Client: A glutamate on a loop of the target lies within reach of both CDR1 and CDR3 of my nanobody. The target is a type I restriction modification DNA specificity domain-containing protein.

Its sequence is: MTLKNYKTAKITEVADILGRPKKGTIYPEGCIGIQVSASKGETIYLDYDQEVDSKYVVVRPRGIIPYYLHLIVQRSMPVFLHRYRQGLNISAHDIRHMDITYHLDNEIQAHIALLMRTMEGKKE

The starting nanobody is: EVQLVESGGGLVQAGGSLRLSCVASGIIVRSASLAWYRQPPGNERDWVATIAGADTFYADSVKGRFTVSRDNAKNTLYLQMNSLEPEDTATYYCWDYNRQIWGQGTLVTVSS

The two are predicted to dock like this:
Amino acid sequence: MTLKNYKTAKITEVADILGRPKKGTIYPEGCIGIQVSASKGETIYLDYDQEVDSKYVVVRPRGIIPYYLHLIVQRSMPVFLHRYRQGLNISAHDIRHMDITYHLDNEIQAHIALLMRTMEGKKE
Amino acid sequence: EVQLVESGGGLVQAGGSLRLSCVASGIIVRSASLAWYRQPPGNERDWVATIAGADTFYADSVKGRFTVSRDNAKNTLYLQMNSLEPEDTATYYCWDYNRQIWGQGTLVTVSS
Repeated sequence: MTLKNYKTAKITEVADILGRPKKGTIYPEGCIGIQVSASKGETIYLDYDQEVDSKYVVVRPRGIIPYYLHLIVQRSMPVFLHRYRQGLNISAHDIRHMDITYHLDNEIQAHIALLMRTMEGKKE
Repeated sequence: EVQLVESGGGLVQAGGSLRLSCVASGIIVRSASLAWYRQPPGNERDWVATIAGADTFYADSVKGRFTVSRDNAKNTLYLQMNSLEPEDTATYYCWDYNRQIWGQGTLVTVSS
């Protein structure tokens, strides 16, 4: 049974894989860092233009609400780590193989993003 | 200090057009993830449009009628609203996803 209005695809359908950060390079807000060195599945969402720690691979959302993609990636990390982690590390090339399941309706994406951002702001 | 200030609202007849502006300070609009929301009288805020990077996204109810854009030189976000309907009557807000701030809103009234 297929979930209505959802799609499962490789992350590369909705993101550009920028690779490991180059020292001194500023990555734009809305990008996502996926931990590949000593990974416990940590991801970061760039709230502003910034340098990114070398333990991450940077991905840039494309054609999807950026914060929503961050949530989807976080949800996908346990399965992705199980399949691709070798010891404590993930190959940066393996990020392109990440399967994500996401809602096609941009209104739903925007609603989820607003809701989750609001809940995060209340914590700290 | 980050601030968003909307303007351009007013009274317009159905079928008409308006352009809303959201002037930002404390952030650079070129790189920001920004959205328009609207709150119809007596209702919750509804998403209208988002601009992030080179991408734009629209609610189905406004696709083909509304266009979101940036003017980086003026550090301003725009919402061009065409073919307005009475159902578009609302207070329109600019929202910055990453700083989690709203503007004060601008009222749009579409008369039948």

Consultant: Every structure and outcome here is computed, and none rests on a binding measurement. Residues are numbered sequentially along each chain, not by an antibody scheme, and your glutamate is target Glu29. Each step makes substitutions in the template, meaning the best binder so far, and is compared with it.

Client: What does D55I do in CDR2?

Consultant: It is strongly disfavored by the calculation. Binder Asp55 hydrogen-bonds to the backbone of target Gly63, and with isoleucine the nanobody cannot be placed reliably. A hydrocarbon side chain cannot make that bond, which may be what positions this loop.

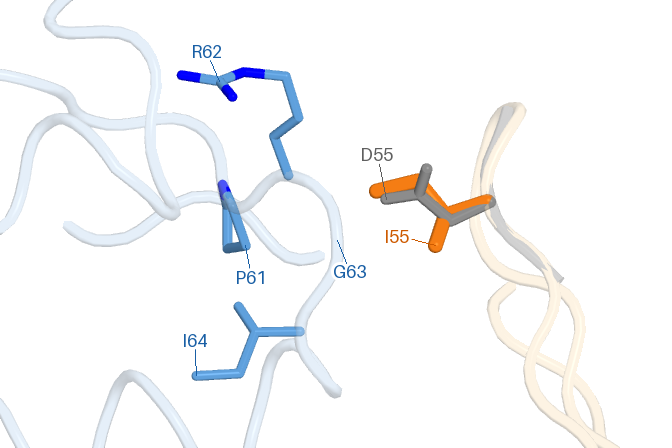
D55I is laid onto the earlier pose, with the old side chain gray, the new one orange, and target Pro61, Arg62, Gly63 and Ile64 blue. Only one of the repeated predictions is pictured each time, with dashes for its possible hydrogen bonds; some don't hold up in repeat predictions, and the text doesn't count them.

Client: And S33R, in CDR1?

Consultant: That is also heavily disfavored. Binder Ser33 has a backbone hydrogen bond with target Glu29, while the variant has no dependable docking. Arginine might seem a natural partner for glutamate, but there may be too little room for it here.

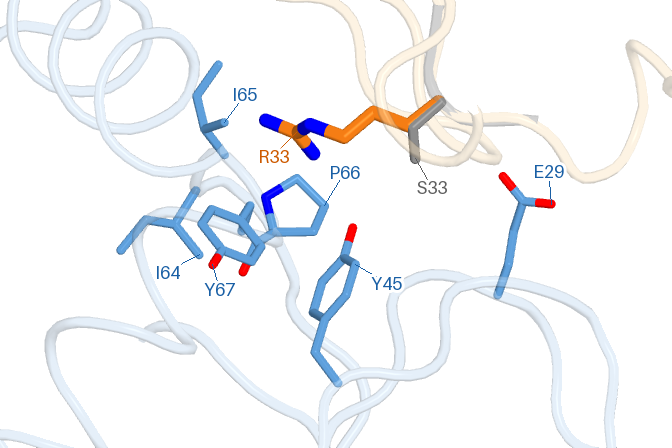
S33R is overlaid on the earlier pose near target Glu29, Tyr45, Pro66 and Tyr67.

Client: How does F57Y fare in CDR2?

Consultant: The calculation disfavors it by a wide margin. Binder Phe57 nestles against target Gly63, Ile64, Ile65 and Asn106, and tyrosine leaves the binding mode uncertain. Only a hydroxyl is added, so I infer that this largely nonpolar niche tolerates extra length or polarity poorly.

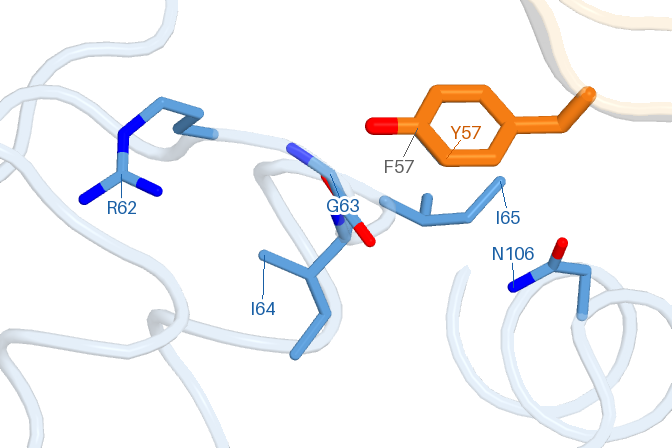
F57Y is set on the earlier pose beside target Gly63, Ile64, Ile65 and Asn106.

Client: What about A32Y+T50W, across CDR1 and CDR2?

Consultant: The pair is disfavored, so the starting design remains the template. Binder Ala32 only grazes target Glu29, and binder Thr50 rests against target Ile65. With both enlarged, no trustworthy arrangement emerges. Crowding is plausible, but neither substitution can be blamed alone.

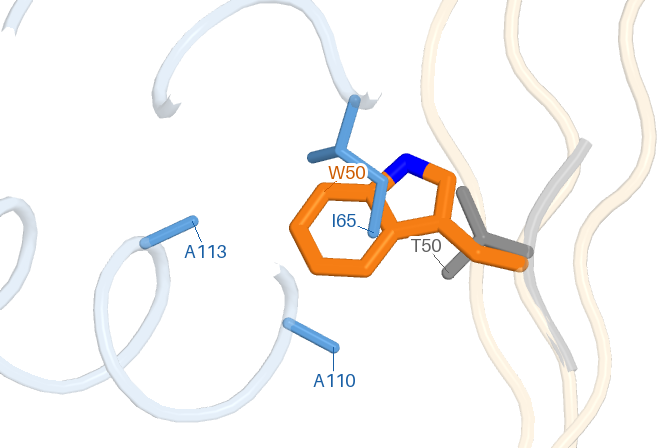
T50W is shown with target Ile65, Ala110 and Ala113.

Client: What happens with V29I in CDR1?

Consultant: It is favored and enters the template. Neither valine nor isoleucine keeps steady contact with the target, so the contacts do not explain the gain. The extra carbon might help the loop pack internally.

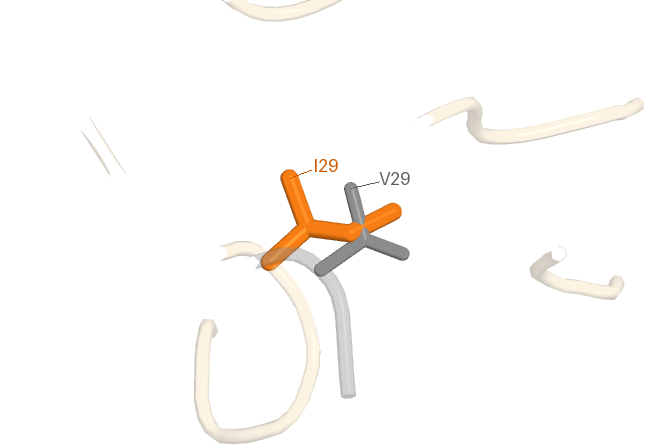
V29I is shown with no target residue close enough to draw.

Client: And G53S in CDR2?

Consultant: The calculation favors this too, and it is carried forward with V29I. Again, neither residue has a lasting target contact. Serine allows fewer backbone shapes than glycine and could steady the loop, though that is conjecture.

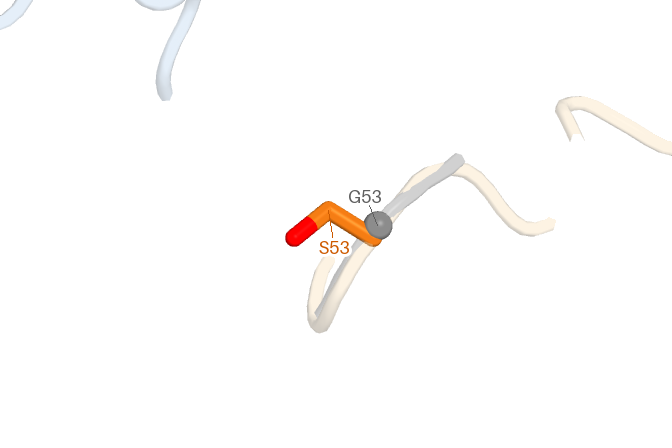
G53S appears without target residues, since none lies near enough.

Client: What comes of S31N+Q100N, in CDR1 and CDR3?

Consultant: This step is disfavored. In the template, binder Ser31 hydrogen-bonds to target Asp49; asparagine keeps that bond and also leans on target Pro28. Binder Gln100 lies against target Arg117, a contact the shorter asparagine loses. That loss may outweigh the added packing, but the effects are not separated.

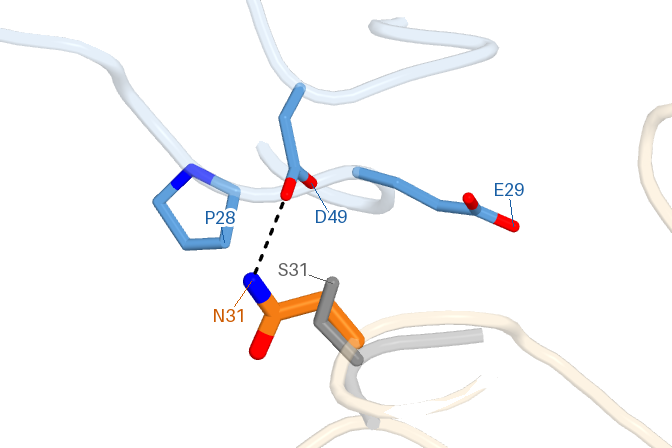
S31N is drawn beside target Pro28, Glu29 and Asp49.

Client: How about A59K+Q100K, in CDR2 and CDR3?

Consultant: Together they are favored, and both join the template. Binder Ala59 hardly reaches target Glu107, whereas Lys59 forms a salt bridge with it. Binder Lys100 preserves the packing against target Arg117, although it brings two positive charges close. Binder Asp46 also ends up near the like-charged target Glu107. The salt bridge may pay for both repulsions, but neither lysine is tested alone.

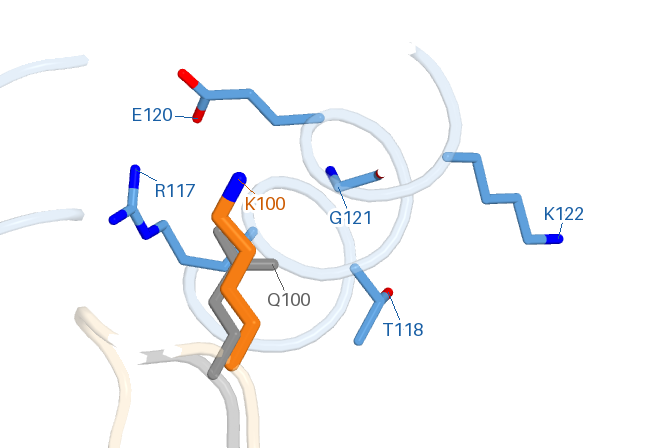
Q100K is shown near target Arg117, Thr118, Glu120 and Gly121.

Client: What does A52V do in CDR2?

Consultant: It is sharply disfavored. Both alanine and valine touch target Pro66, and the variant even regains a contact between binder Thr50 and target Ile65, so the contacts offer no clear cause. Perhaps a branched side chain fits poorly against the rigid proline ring.

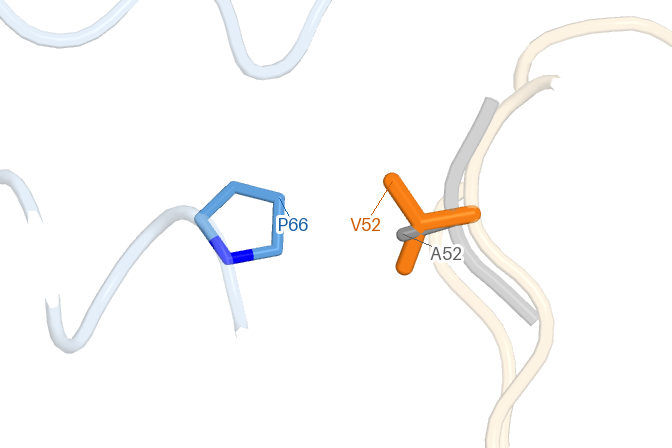
A52V is pictured next to target Pro66.

Client: Back at position 57, what about F57W?

Consultant: The calculation disfavors it. Tryptophan meets the same target residues as phenylalanine, but CDR1 shifts. Binder Ser31 loses its hydrogen bond to target Asp49 and touches target Glu29, whose backbone hydrogen bond passes from binder Ser33 to Ala32. The larger ring seems to fit at the cost of disturbing another loop.

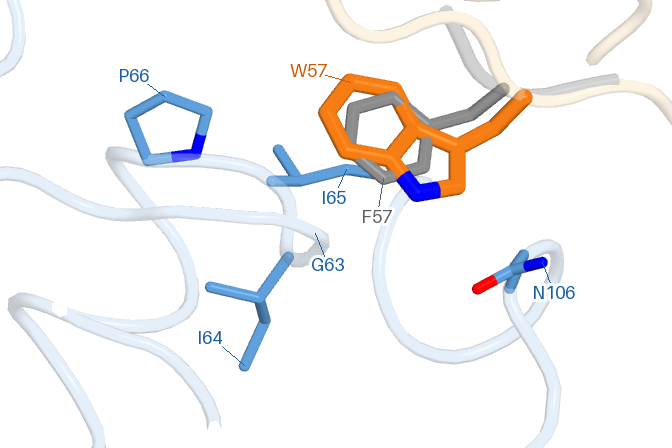
F57W is drawn among target Gly63, Ile64, Ile65, Pro66 and Asn106.

Client: And N98M in CDR3?

Consultant: This substitution is favored and goes into the template. Binder Asn98 hydrogen-bonds to target Glu29 and Tyr45 and touches target Asp47. Methionine gives up those side-chain bonds but lies against the same residues, adds packing with target Tyr67 and Arg117, and keeps the backbone hydrogen bond to that arginine. Binder Ser31 also gains contact with target Glu29. Despite the surrounding charges, this spot appears to reward a flexible nonpolar chain that reaches the tyrosines.

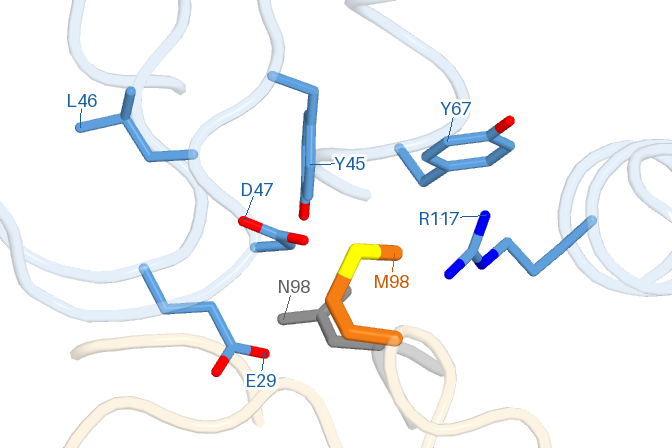
N98M is shown with target Glu29, Tyr45, Asp47, Tyr67 and Arg117.

Client: What is the effect of F57A?

Consultant: It is strongly disfavored. Without the ring against target Gly63 through Ile65 and Asn106, the prediction cannot settle on a complex. That suggests binder Phe57 is an anchor that a methyl group cannot replace.

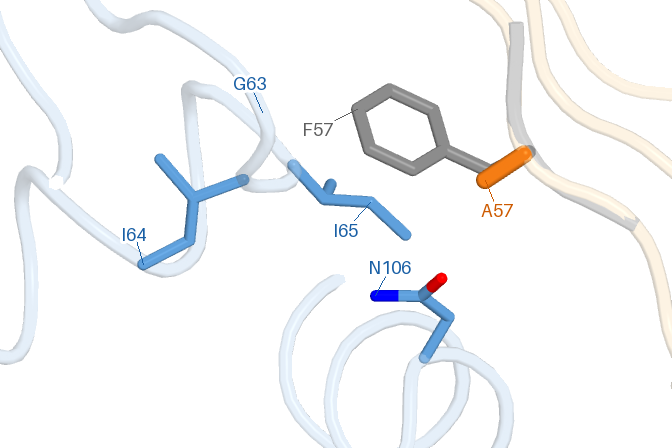
F57A is superposed on the earlier pose by target Gly63, Ile64, Ile65 and Asn106.

Client: And the combination S31R+F57Y?

Consultant: The calculation heavily disfavors it. Binder Ser31 contacts target Pro28, Glu29 and Asp49 in the template, and binder Phe57 fills its niche, but the variant has no reliable placement. F57Y alone has a similar effect on the starting design, so this says little about arginine at 31 except that it brings no rescue.

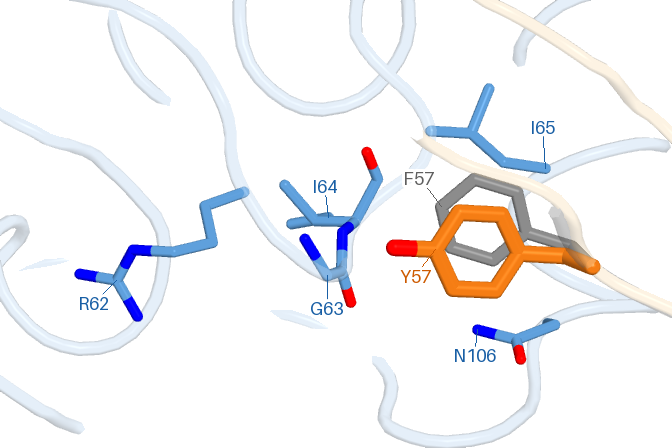
F57Y is laid over the earlier pose alongside target Arg62 through Ile65 and Asn106.

Client: How does S31Y+R99Y fare, in CDR1 and CDR3?

Consultant: It is disfavored by a large margin. Binder Tyr31 rests on target Tyr48 and Asp49 without serine's hydrogen bond. Binder Arg99 has a salt bridge to target Glu29 and a hydrogen bond to the backbone of target Asp47, while Tyr99 holds no steady contact. Other contacts rearrange too, with binder Phe57 leaving target Asn106. Losing polar partners for this acidic patch is a likely cause, though each substitution's share is unknown.

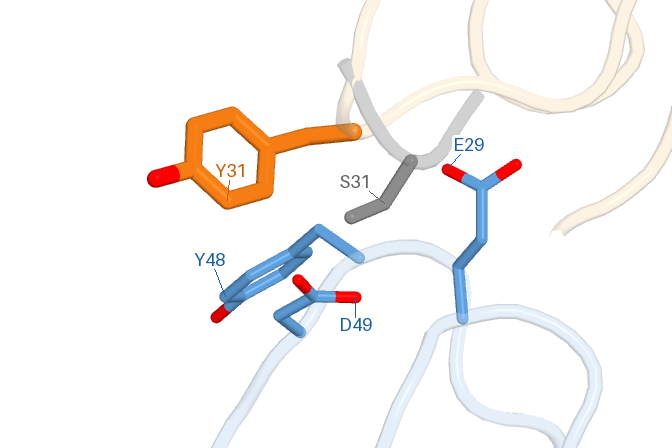
S31Y is shown near target Glu29, Tyr48 and Asp49, with the old binder laid onto the new pose.

Client: What about A52V+Y97W, in CDR2 and CDR3?

Consultant: This pair is also strongly disfavored. Binder Val52 still meets target Pro66. Binder Tyr97 touches target Ala113, and tryptophan extends that to target Leu114 and Arg117 while keeping the backbone bond to the latter. Meanwhile, binder Ser31 loses its hold on target Pro28, Glu29 and Asp49. A52V alone could account for the outcome, so Trp97 cannot be judged separately.

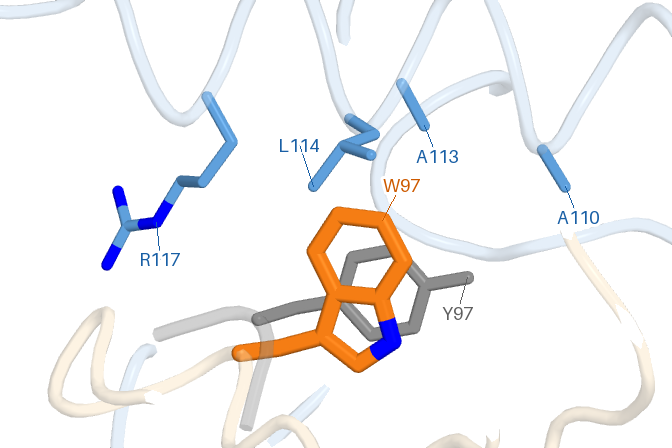
Y97W is drawn against target Ala110, Ala113, Leu114 and Arg117.

Client: What does W95L do in CDR3?

Consultant: The calculation is roughly indifferent, and the template keeps tryptophan. Binder Trp95 covers target Leu114 and Thr118, whereas leucine only brushes Leu114. Binder Tyr97 moves from target Ala113 to Leu114, which may compensate.

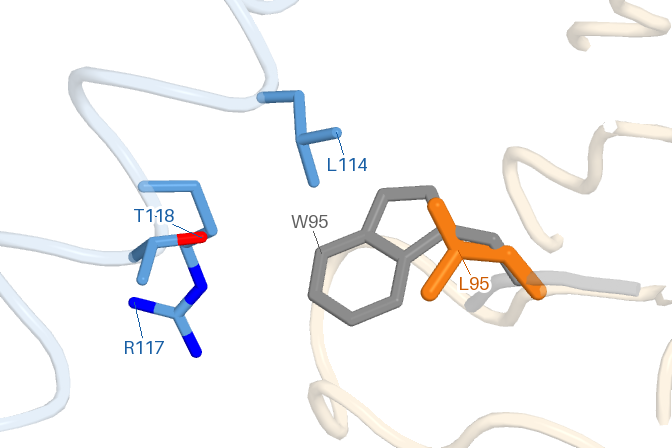
W95L appears beside target Leu114, Arg117 and Thr118.

Client: And M98W, in the same loop?

Consultant: It is disfavored, so methionine stays. Tryptophan retains most of the packing and the backbone bond to target Arg117, but loses contact with target Glu29. It adds a hydrogen bond to target Asp47, and binder Ser33 gains one to target Tyr45. Even so, the rigid ring may follow this surface less well than methionine.

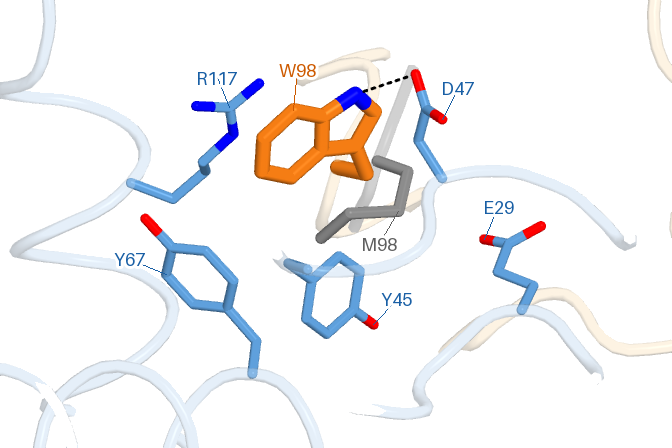
M98W is pictured with target Glu29, Tyr45, Asp47, Tyr67 and Arg117.

Client: Which design comes out best overall?

Consultant: It is the template carrying V29I+G53S+A59K+N98M+Q100K. The calculation strongly favors it over the start, and its interface is predicted with confidence.

Its sequence is: EVQLVESGGGLVQAGGSLRLSCVASGIIIRSASLAWYRQPPGNERDWVATIASADTFYKDSVKGRFTVSRDNAKNTLYLQMNSLEPEDTATYYCWDYMRKIWGQGTLVTVSS

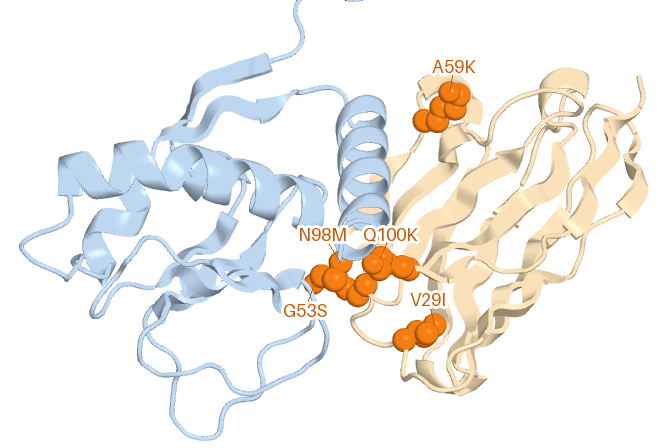
The whole final complex has the target in pale blue and the binder in pale orange, with side chains that differ from the start as orange spheres.

Client: So what does this target want from a binder?

Consultant: Along target Gly63 to Pro66, the predictions favor a closely fitted CDR2: phenylalanine at 57, a small alanine at 52, and aspartate at 55 to bond with the target backbone.

Around target Glu29, Asp47 and Asp49, they favor serine over arginine at binder position 33 and a flexible, nonpolar methionine at 98. Binder Ser31 and Arg99 supply polar partners there, though both are changed only in pairs.

On the target helix, binder Lys59 pairs with target Glu107 and binder Lys100 lies along target Arg117; these lysines are favored together. Binder Tyr97 and framework residues Tyr37, Trp47 and Trp102 also cover that helix, while position 95 accepts tryptophan or leucine. Away from the interface, binder Ile29 and Ser53 are preferred.

The predictions argue against resizing binder Phe57 or adding a hydroxyl to it, adding bulk at 33 or 52, putting isoleucine at 55, and placing tryptophan at 98. Added contacts in one place can come with losses in another, so they do not by themselves mean better predicted binding.